# Binder mutations against a xylose isomerase-like TIM barrel protein

Oily and charged side chains lie close together at this site, so a binder has to cover nonpolar surface without burying a charge that lacks a partner. The target is a xylose isomerase-like TIM barrel domain-containing protein from Spirochaetota, possibly a single domain of it. All structures and binding outcomes here are computed, and none comes from an assay.

Target sequence: MSLGLDLCIENIEVELVDPVVRFVRLVDRPNFWMNFDTGHAFLASRYFHFDFLESLRTSLPVLGHVHLNDNTGVFEELRITDRPRYDHLSMGYRRTFGRGDIHIPPFWGAIPFAEVFGLLKDYRGLFVCEYAAQDFIPFNRSVQEKVRSAVTAARNG

Starting 66-residue minibinder: RRKVIIKFGDVVKYLQKKQKEKGIDIEISDDGDEMEELNKIIEENIKFSIKVFREFIDEVTKKEES

Here is the predicted structure of the unmutated complex.
């Protein structure tokens, strides 16, 4: 039995979402979809001044994967202006100041996940809790349960 | 189904390499807005970029099916 393979292209925090959506649409291949990373899109929306929820809405026709993680919405400009210095910042430092892509659990930061799951009510692909789970072991089960409940609630509403 | 995640920036770098191999050289400015320059690269060569990337996808998915 042969295995299928899908490629998913992921937005990052230094990218506009809409060009990624347009690229996936234009490539138009059955095994090529978008992975929407909530943390990346939220940061990018604050830095490039676009509507975060609208960017998710426009991605829906090409969406094949969702990475769930959270942050404060405060972009770390060193990511662009001094990448080597940014790369040397520890995750503990970044989380202490709440700056950049800190990969904390969904619901723990500023992303409006109730609205996110509302927009995704008809999405039937995978949700992956793509936060730094090794740093949050006592909480991982409860985070997954809350995500599952939120997805179910959105589908029923 | 197995999912492989790739980053848009990596796709653009791959496309730049392929464009250069064909004698198409698009310079990226160091003016600080890399996303506008990346979007220009894709838009200026959209047909070539789509063709190259479709071939890449087909090759990757064919390899995994065997």
């Amino acid at each position: 039995m042969s295995l299928g393979l899908d490629l998913c292209i992921e937005n990052i925090e230094v990218e506009l979402v809409d060009p990624v959506v347009r690229f996936v649409r234009l490539v138009d291949r059955p095994n090529f979809w978008m992975n929407f990373d909530t943390g990346h899109a939220f940061l990018a929306s604050r830095y490039f001044h676009f509507d975060f929820l609208e960017s998710l809405r426009t991605s829906l026709p090409v969406l094949g994967h969702v990475h769930l993680n959270d942050n404060t919405g405060v972009f770390e400009e060193l990511r662009i202006t001094d990448r080597p210095r940014y790369d040397h910042l520890s995750m503990g430092y970044r989380r202490t100041f709440g700056r950049g892509d800190i990969h904390i659990p969904p619901f723990w930061g500023a992303i409006p996940f109730a609205e996110v799951f509302g927009l995704l009510k008809d999405y039937r692909g995978l949700f992956v809790c793509e936060y730094a789970a090794q740093d949050f072991i006592p909480f991982n089960r409860s985070v997954q349960e809350k995500v599952r409940s939120a997805v179910t609630a959105a589908r029923n509403g | 189904r197995r999912k492989v995640i790739i980053k848009f920036g990596d796709v653009v770098k791959y496309l730049q390499k392929k464009q250069k191999e064909k004698g198409i050289d698009i310079e990226i400015s160091d003016d600080g807005d890399e996303m506008e320059e990346l979007n220009k690269i894709i838009e200026e060569n959209i047909k070539f970029s789509i063709k190259v990337f479709r071939e890449f996808i087909d090759e990757v998915t064919k390899k995994e099916e065997s």

The starting binder cannot be placed reliably on the target. Each variant is built from and compared with the working design, the best up to that point. Mutations always refer to binder residues.

## p.Arg2Ile and p.Ile50Lys

The pair p.Arg2Ile and p.Ile50Lys gives a predicted loss. It removes a charge from the binder's first strand and adds one to its third helix. Neither design has a dependable pose, so contacts cannot explain the difference.

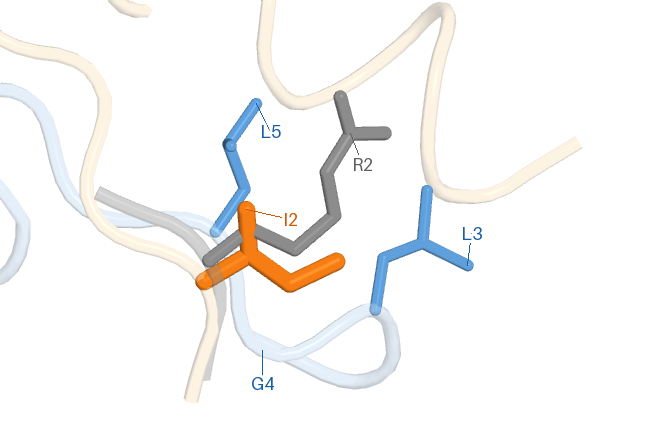
The p.Arg2Ile site near target Leu3, Gly4 and Leu5, with the old side chain gray, the new one orange and target residues blue. Throughout, dashed lines are the polar contacts of just the one model drawn; the text goes by what most predictions agree on, which may be fewer bonds.

## p.Ile6Leu and p.Ile50Val

Together, p.Ile6Leu and p.Ile50Val bring a predicted gain, and this variant becomes the working design. A credible pose emerges. Binder Leu6 touches target Leu7 and forms backbone hydrogen bonds with target Cys8 and Glu10, pairing strand with strand. Binder Val50 settles against target Phe23, Leu26 and Val27, a nonpolar helical patch suited to a small hydrocarbon. Neither mutation can be credited separately.

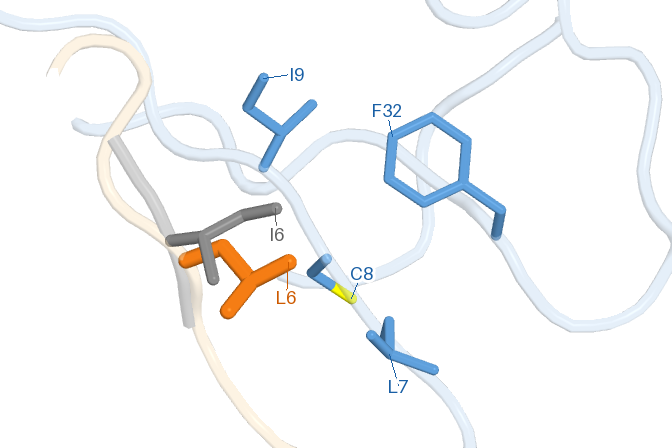
The p.Ile6Leu site with target Leu7, Cys8, Ile9 and Phe32.

## p.Ile5Lys and p.Ile57Phe

A large predicted loss follows p.Ile5Lys with p.Ile57Phe, and the pose becomes uncertain. In the working design, binder Ile5 lies against target Cys8, Glu10, Asn35, His65 and His67, while binder Ile57 meets target Arg29 and Phe32. Lysine may be costly to bury, or phenylalanine too bulky.

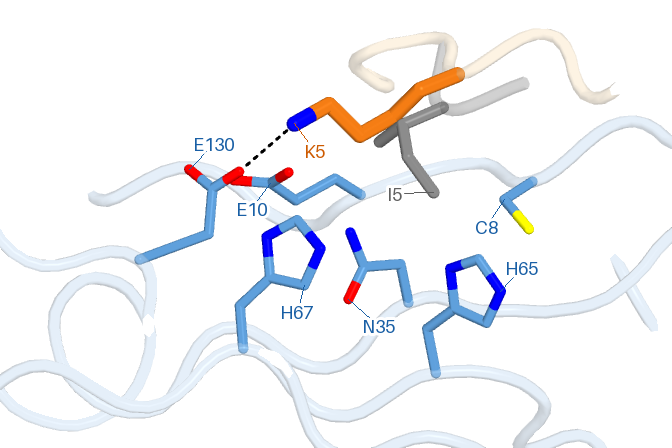
The p.Ile5Lys site among target Cys8, Glu10, Asn35, His65, His67 and Glu130.

## p.Lys7Asp and p.Met35Phe

Combining p.Lys7Asp and p.Met35Phe yields a predicted gain, and both are carried forward. Binder position 7 shifts its contact from target Glu10 to Ile12, which binder Phe8 now also reaches. In the second helix, Phe35 keeps methionine's contacts with target Val14 and Phe48 but leaves Glu15. An aromatic ring plausibly suits these nonpolar neighbors, although either mutation could be responsible.

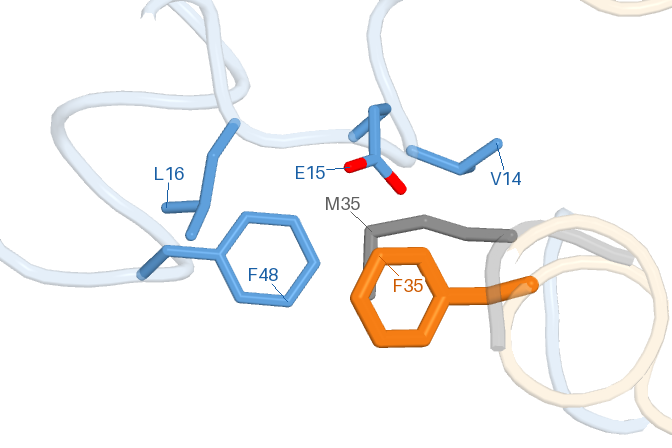
The p.Met35Phe site beside target Val14, Glu15, Leu16 and Phe48.

## p.Arg2Gly

On its own, p.Arg2Gly produces a predicted loss. Binder Arg2 touches target Leu5 and makes backbone hydrogen bonds with target Gly4 and Asp6; glycine retains only the Asp6 pairing. Binder Arg1 and Val60 also lose interactions with target Leu5, and binder Lys3 leaves target His65. Glycine's flexibility probably frays the strand end.

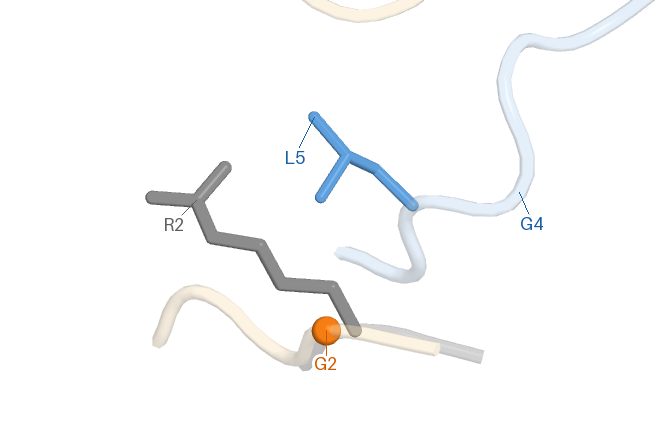
The p.Arg2Gly site next to target Gly4 and Leu5.

## p.Arg1Glu and p.Arg54Leu

With p.Arg1Glu and p.Arg54Leu, the predicted loss is large and no reliable pose remains. Binder Arg1 normally lies along target Gly4 to Asp6, hydrogen bonding to the Leu5 backbone and forming a salt bridge with Asp6, which glutamate would repel. Binder Arg54, despite the like charge of nearby target Arg29, hydrogen bonds to the backbone of target Leu26 and Val27, as a leucine side chain cannot. Either change could account for the result.

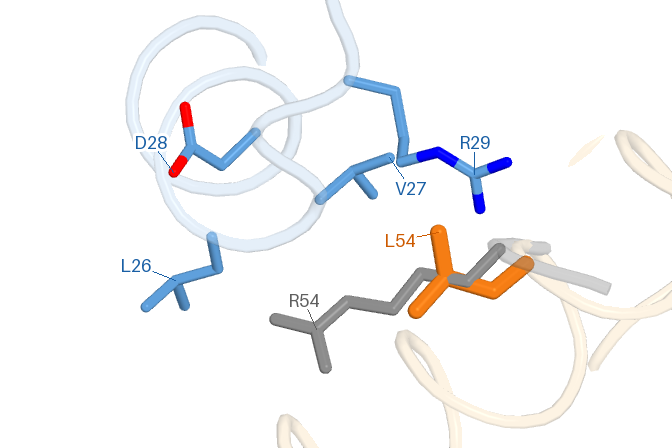
The p.Arg54Leu site with target Leu26, Val27, Asp28 and Arg29.

## p.Lys3Gly and p.Asp31Ile

Introducing p.Lys3Gly and p.Asp31Ile causes a large predicted loss and leaves the placement unresolved. Binder Lys3 rests against target Cys8 and His65 and hydrogen bonds to the target Gly64 backbone, whereas Asp31, in a binder loop, has no stable target partner. Glycine in the strand is the likelier cause, but an effect of the loop mutation on folding is possible.

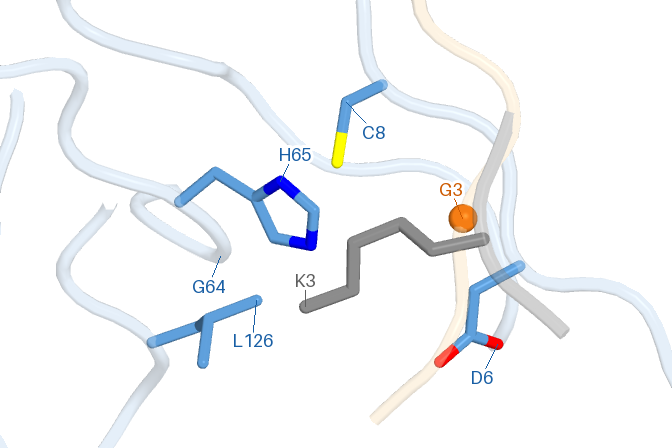
The p.Lys3Gly site near target Asp6, Cys8, Gly64, His65 and Leu126.

## p.Lys3Val and p.Val50Met

The variant carrying p.Lys3Val and p.Val50Met shows a predicted loss. Binder Val3 still reaches target His65 but gives up Cys8 and Gly64. Binder Met50 keeps target Leu26 while losing Phe23 and Val27. Binder Phe8 picks up target Phe23 but loses its backbone bond to Glu10. Valine may be too short at one site, or methionine too long at the other.

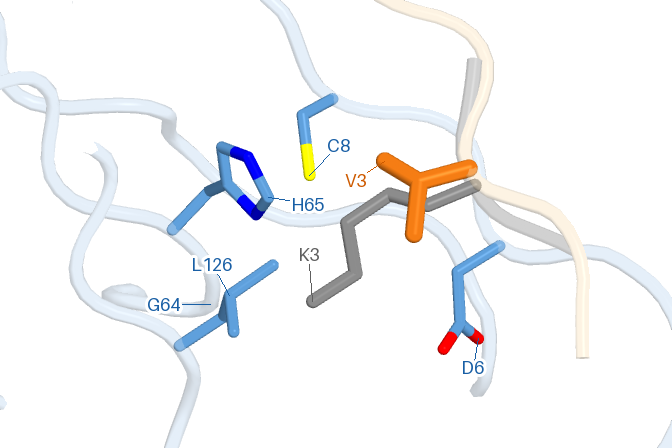
The p.Lys3Val site near target Asp6, Cys8, Gly64, His65 and Leu126.

## p.Phe8Trp

The single mutation p.Phe8Trp delivers a large predicted gain and joins the working design. Phe8, in the binder's first helix, contacts target Ile12, Glu15 and Val20, with a backbone hydrogen bond to Glu10. Tryptophan keeps these, extends to target Ile9 and Phe23, and hydrogen bonds to Glu15. Its larger ring and indole NH appear to suit a nonpolar pocket bordered by an acid. Nearby contacts rearrange, with binder Glu34 replacing Phe35 against target Val14.

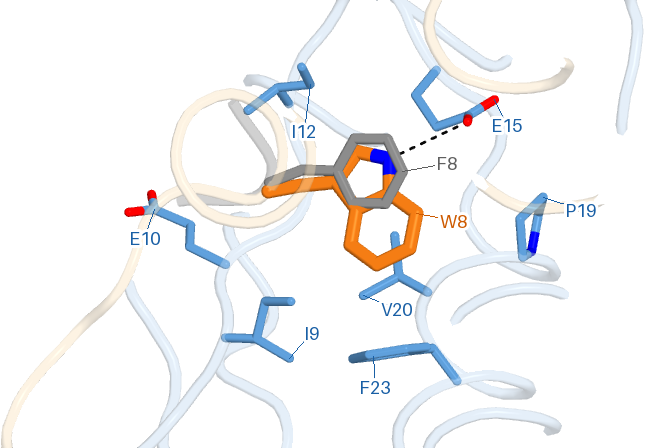
The p.Phe8Trp site among target Ile9, Glu10, Ile12, Glu15, Pro19, Val20 and Phe23.

## p.Glu34Ala and p.Thr61Val

Pairing p.Glu34Ala with p.Thr61Val results in a large predicted loss. Binder position 34 gives up target Val14 and a salt bridge to target Arg79. Val61 lacks the hydroxyl with which threonine hydrogen bonds to target Asn31, and only grazes that residue. Binder Phe35 and Asn39 also disengage from target Glu15. Both mutations remove a polar link, so either may contribute.

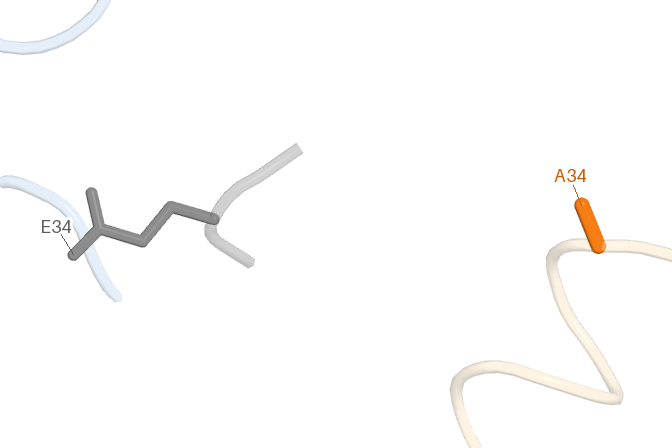
The p.Glu34Ala site, with the old binder overlaid on the new pose and no target residue near enough to draw.

## p.Phe53Met

A predicted loss accompanies p.Phe53Met. Both side chains, on the binder's third helix, meet target Phe23, Val27 and Phe32. Target Leu7 exchanges binder Val60 for Leu6, Phe56 and Ile57. These contacts do not explain the loss, though a rigid ring may fit between the target's phenylalanines better than a flexible chain.

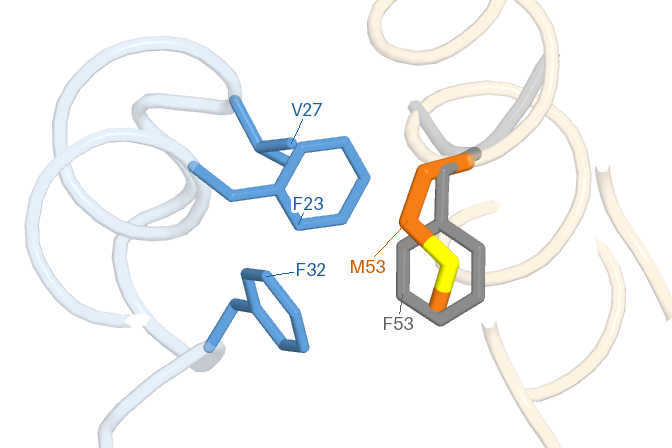
The p.Phe53Met site facing target Phe23, Val27 and Phe32.

## p.Arg1His and p.Phe35Thr

Making p.Arg1His and p.Phe35Thr together incurs a large predicted loss. Binder His1 keeps only a hydrogen bond to target Asp6, in place of arginine's salt bridge and wider contacts. Binder Thr35 has no lasting partner, whereas phenylalanine here covers target Glu15, Leu16 and Phe48. The binder's Trp8 hydrogen bond to target Glu15 and Glu34 salt bridge also disappear, suggesting that the second helix's region loosens.

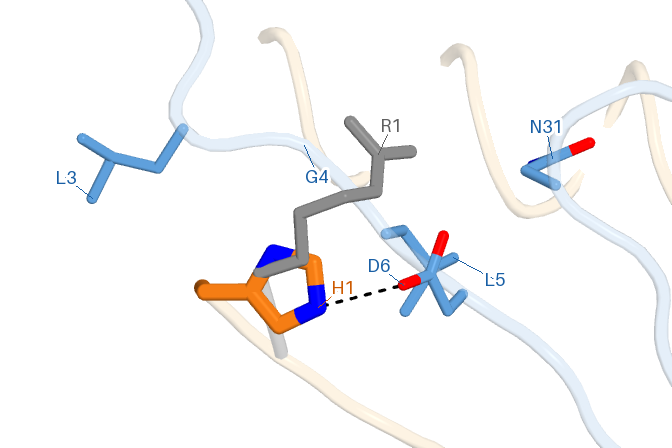
The p.Arg1His site with target Leu3, Gly4, Leu5, Asp6 and Asn31.

## p.Glu34Pro and p.Ile57Met

For p.Glu34Pro with p.Ile57Met, the outcome is a large predicted loss. Binder Pro34 releases target Val14 and Arg79, while binder Phe35 leaves target Glu15 and Phe48, and binder Asn39 leaves Glu15. Binder Met57 preserves contact with target Arg29 and Phe32 and adds Asn31. The lost contacts point toward position 34, without isolating it.

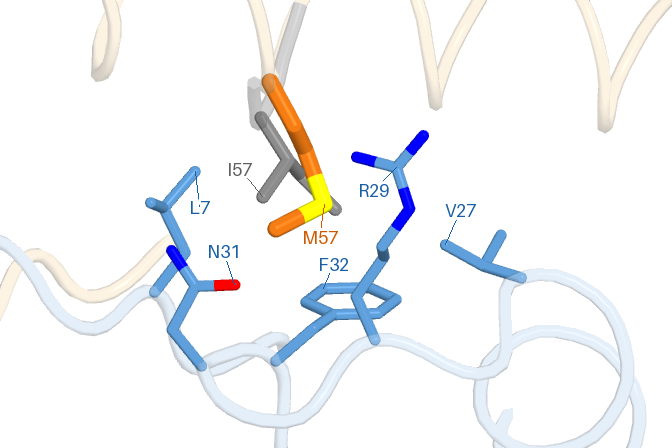
The p.Ile57Met site with target Leu7, Val27, Arg29, Asn31 and Phe32.

## p.Asn39Tyr and p.Ile46Glu

The combination of p.Asn39Tyr and p.Ile46Glu registers a large predicted loss. Binder Tyr39 trades asparagine's hydrogen bond to target Glu15 for packing against Glu15 and Pro19. Binder Glu46 retains isoleucine's contact with target Leu26 and adds a salt bridge to target Arg22. These additions apparently do not offset the missing hydrogen bond or the charge placed against leucine.

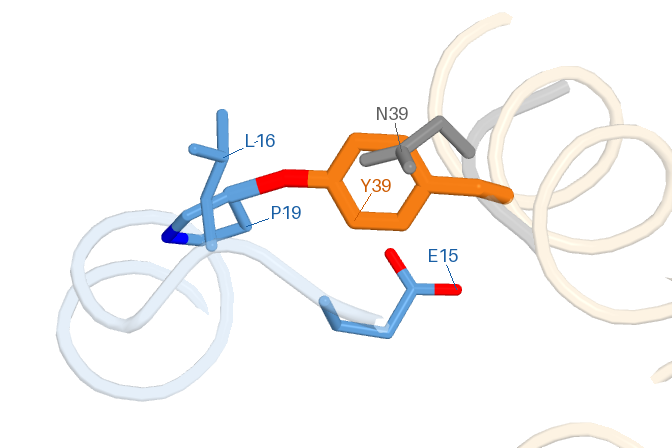
The p.Asn39Tyr site beside target Glu15, Leu16 and Pro19.

## p.Asn39Tyr

Alone, p.Asn39Tyr gives a large predicted loss, so it is harmful without the position 46 mutation. Here tyrosine finds no consistent target contact, and target Glu15 loses its hydrogen bonds from both binder Asn39 and Trp8. The bulky ring probably disrupts an arrangement that a compact amide supports.

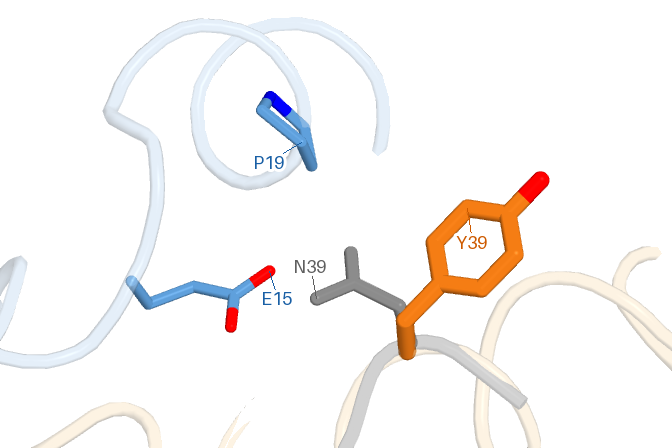
The p.Asn39Tyr site with target Glu15 and Pro19.

## p.Glu34Ala

By itself, p.Glu34Ala leads to a large predicted loss. Alanine still touches target Val14 but cannot form the salt bridge with target Arg79. Binder Trp8 also loses its hydrogen bond to target Glu15, and binder Val60 leaves target Leu7. Every replacement tried at position 34 removes the acid and accompanies a large predicted loss, suggesting that the charge pair helps seat the helix.

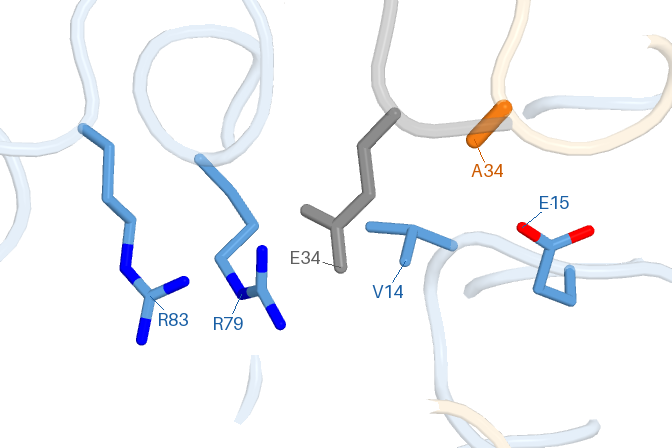
The p.Glu34Ala site near target Val14, Glu15, Arg79 and Arg83.

## The resulting design

The best design is the p.Phe8Trp variant, which also carries p.Ile6Leu, p.Lys7Asp, p.Met35Phe and p.Ile50Val. It has a confidently modelled interface and a large predicted gain over the start.

Final sequence: RRKVILDWGDVVKYLQKKQKEKGIDIEISDDGDEFEELNKIIEENIKFSVKVFREFIDEVTKKEES

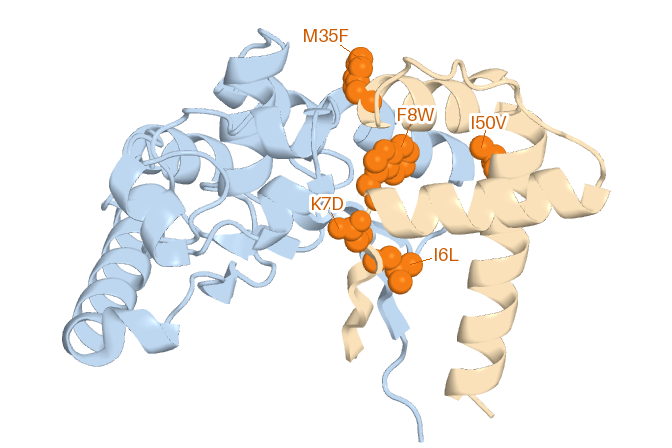
The whole final complex, with the target pale blue, the binder pale orange and side chains that differ from the start as orange spheres.

## What this target wants

The predictions favor a binder strand whose positions 2, 4 and 6 pair with the target backbone from Gly4 to Glu10. Along it, they favor Arg1 beside target Asp6, Lys3 reaching target Gly64, and nonpolar Ile5 against target Cys8 and His65.

The clearest single-mutation evidence supports binder Trp8 in the pocket bordered by target Glu15, a compact hydrogen-bond donor at position 39 for that same acid, and an acid at position 34 facing target Arg79. An aromatic Phe53 is also preferred against target Phe23 and Phe32.

Support for the other positions, like that for Arg1, Lys3 and Ile5, comes from paired mutations and is less certain. It favors binder Phe35 against target Phe48, aliphatic residues at 46, 50 and 57 along the target's nonpolar patch, and Arg54 and Thr61 for hydrogen bonds at its edge.

The predictions argue against glycine in the strand, bulk at position 39, removing the charge at 34, and placing charges against nonpolar surface. An added salt bridge or contact does not by itself ensure better predicted binding.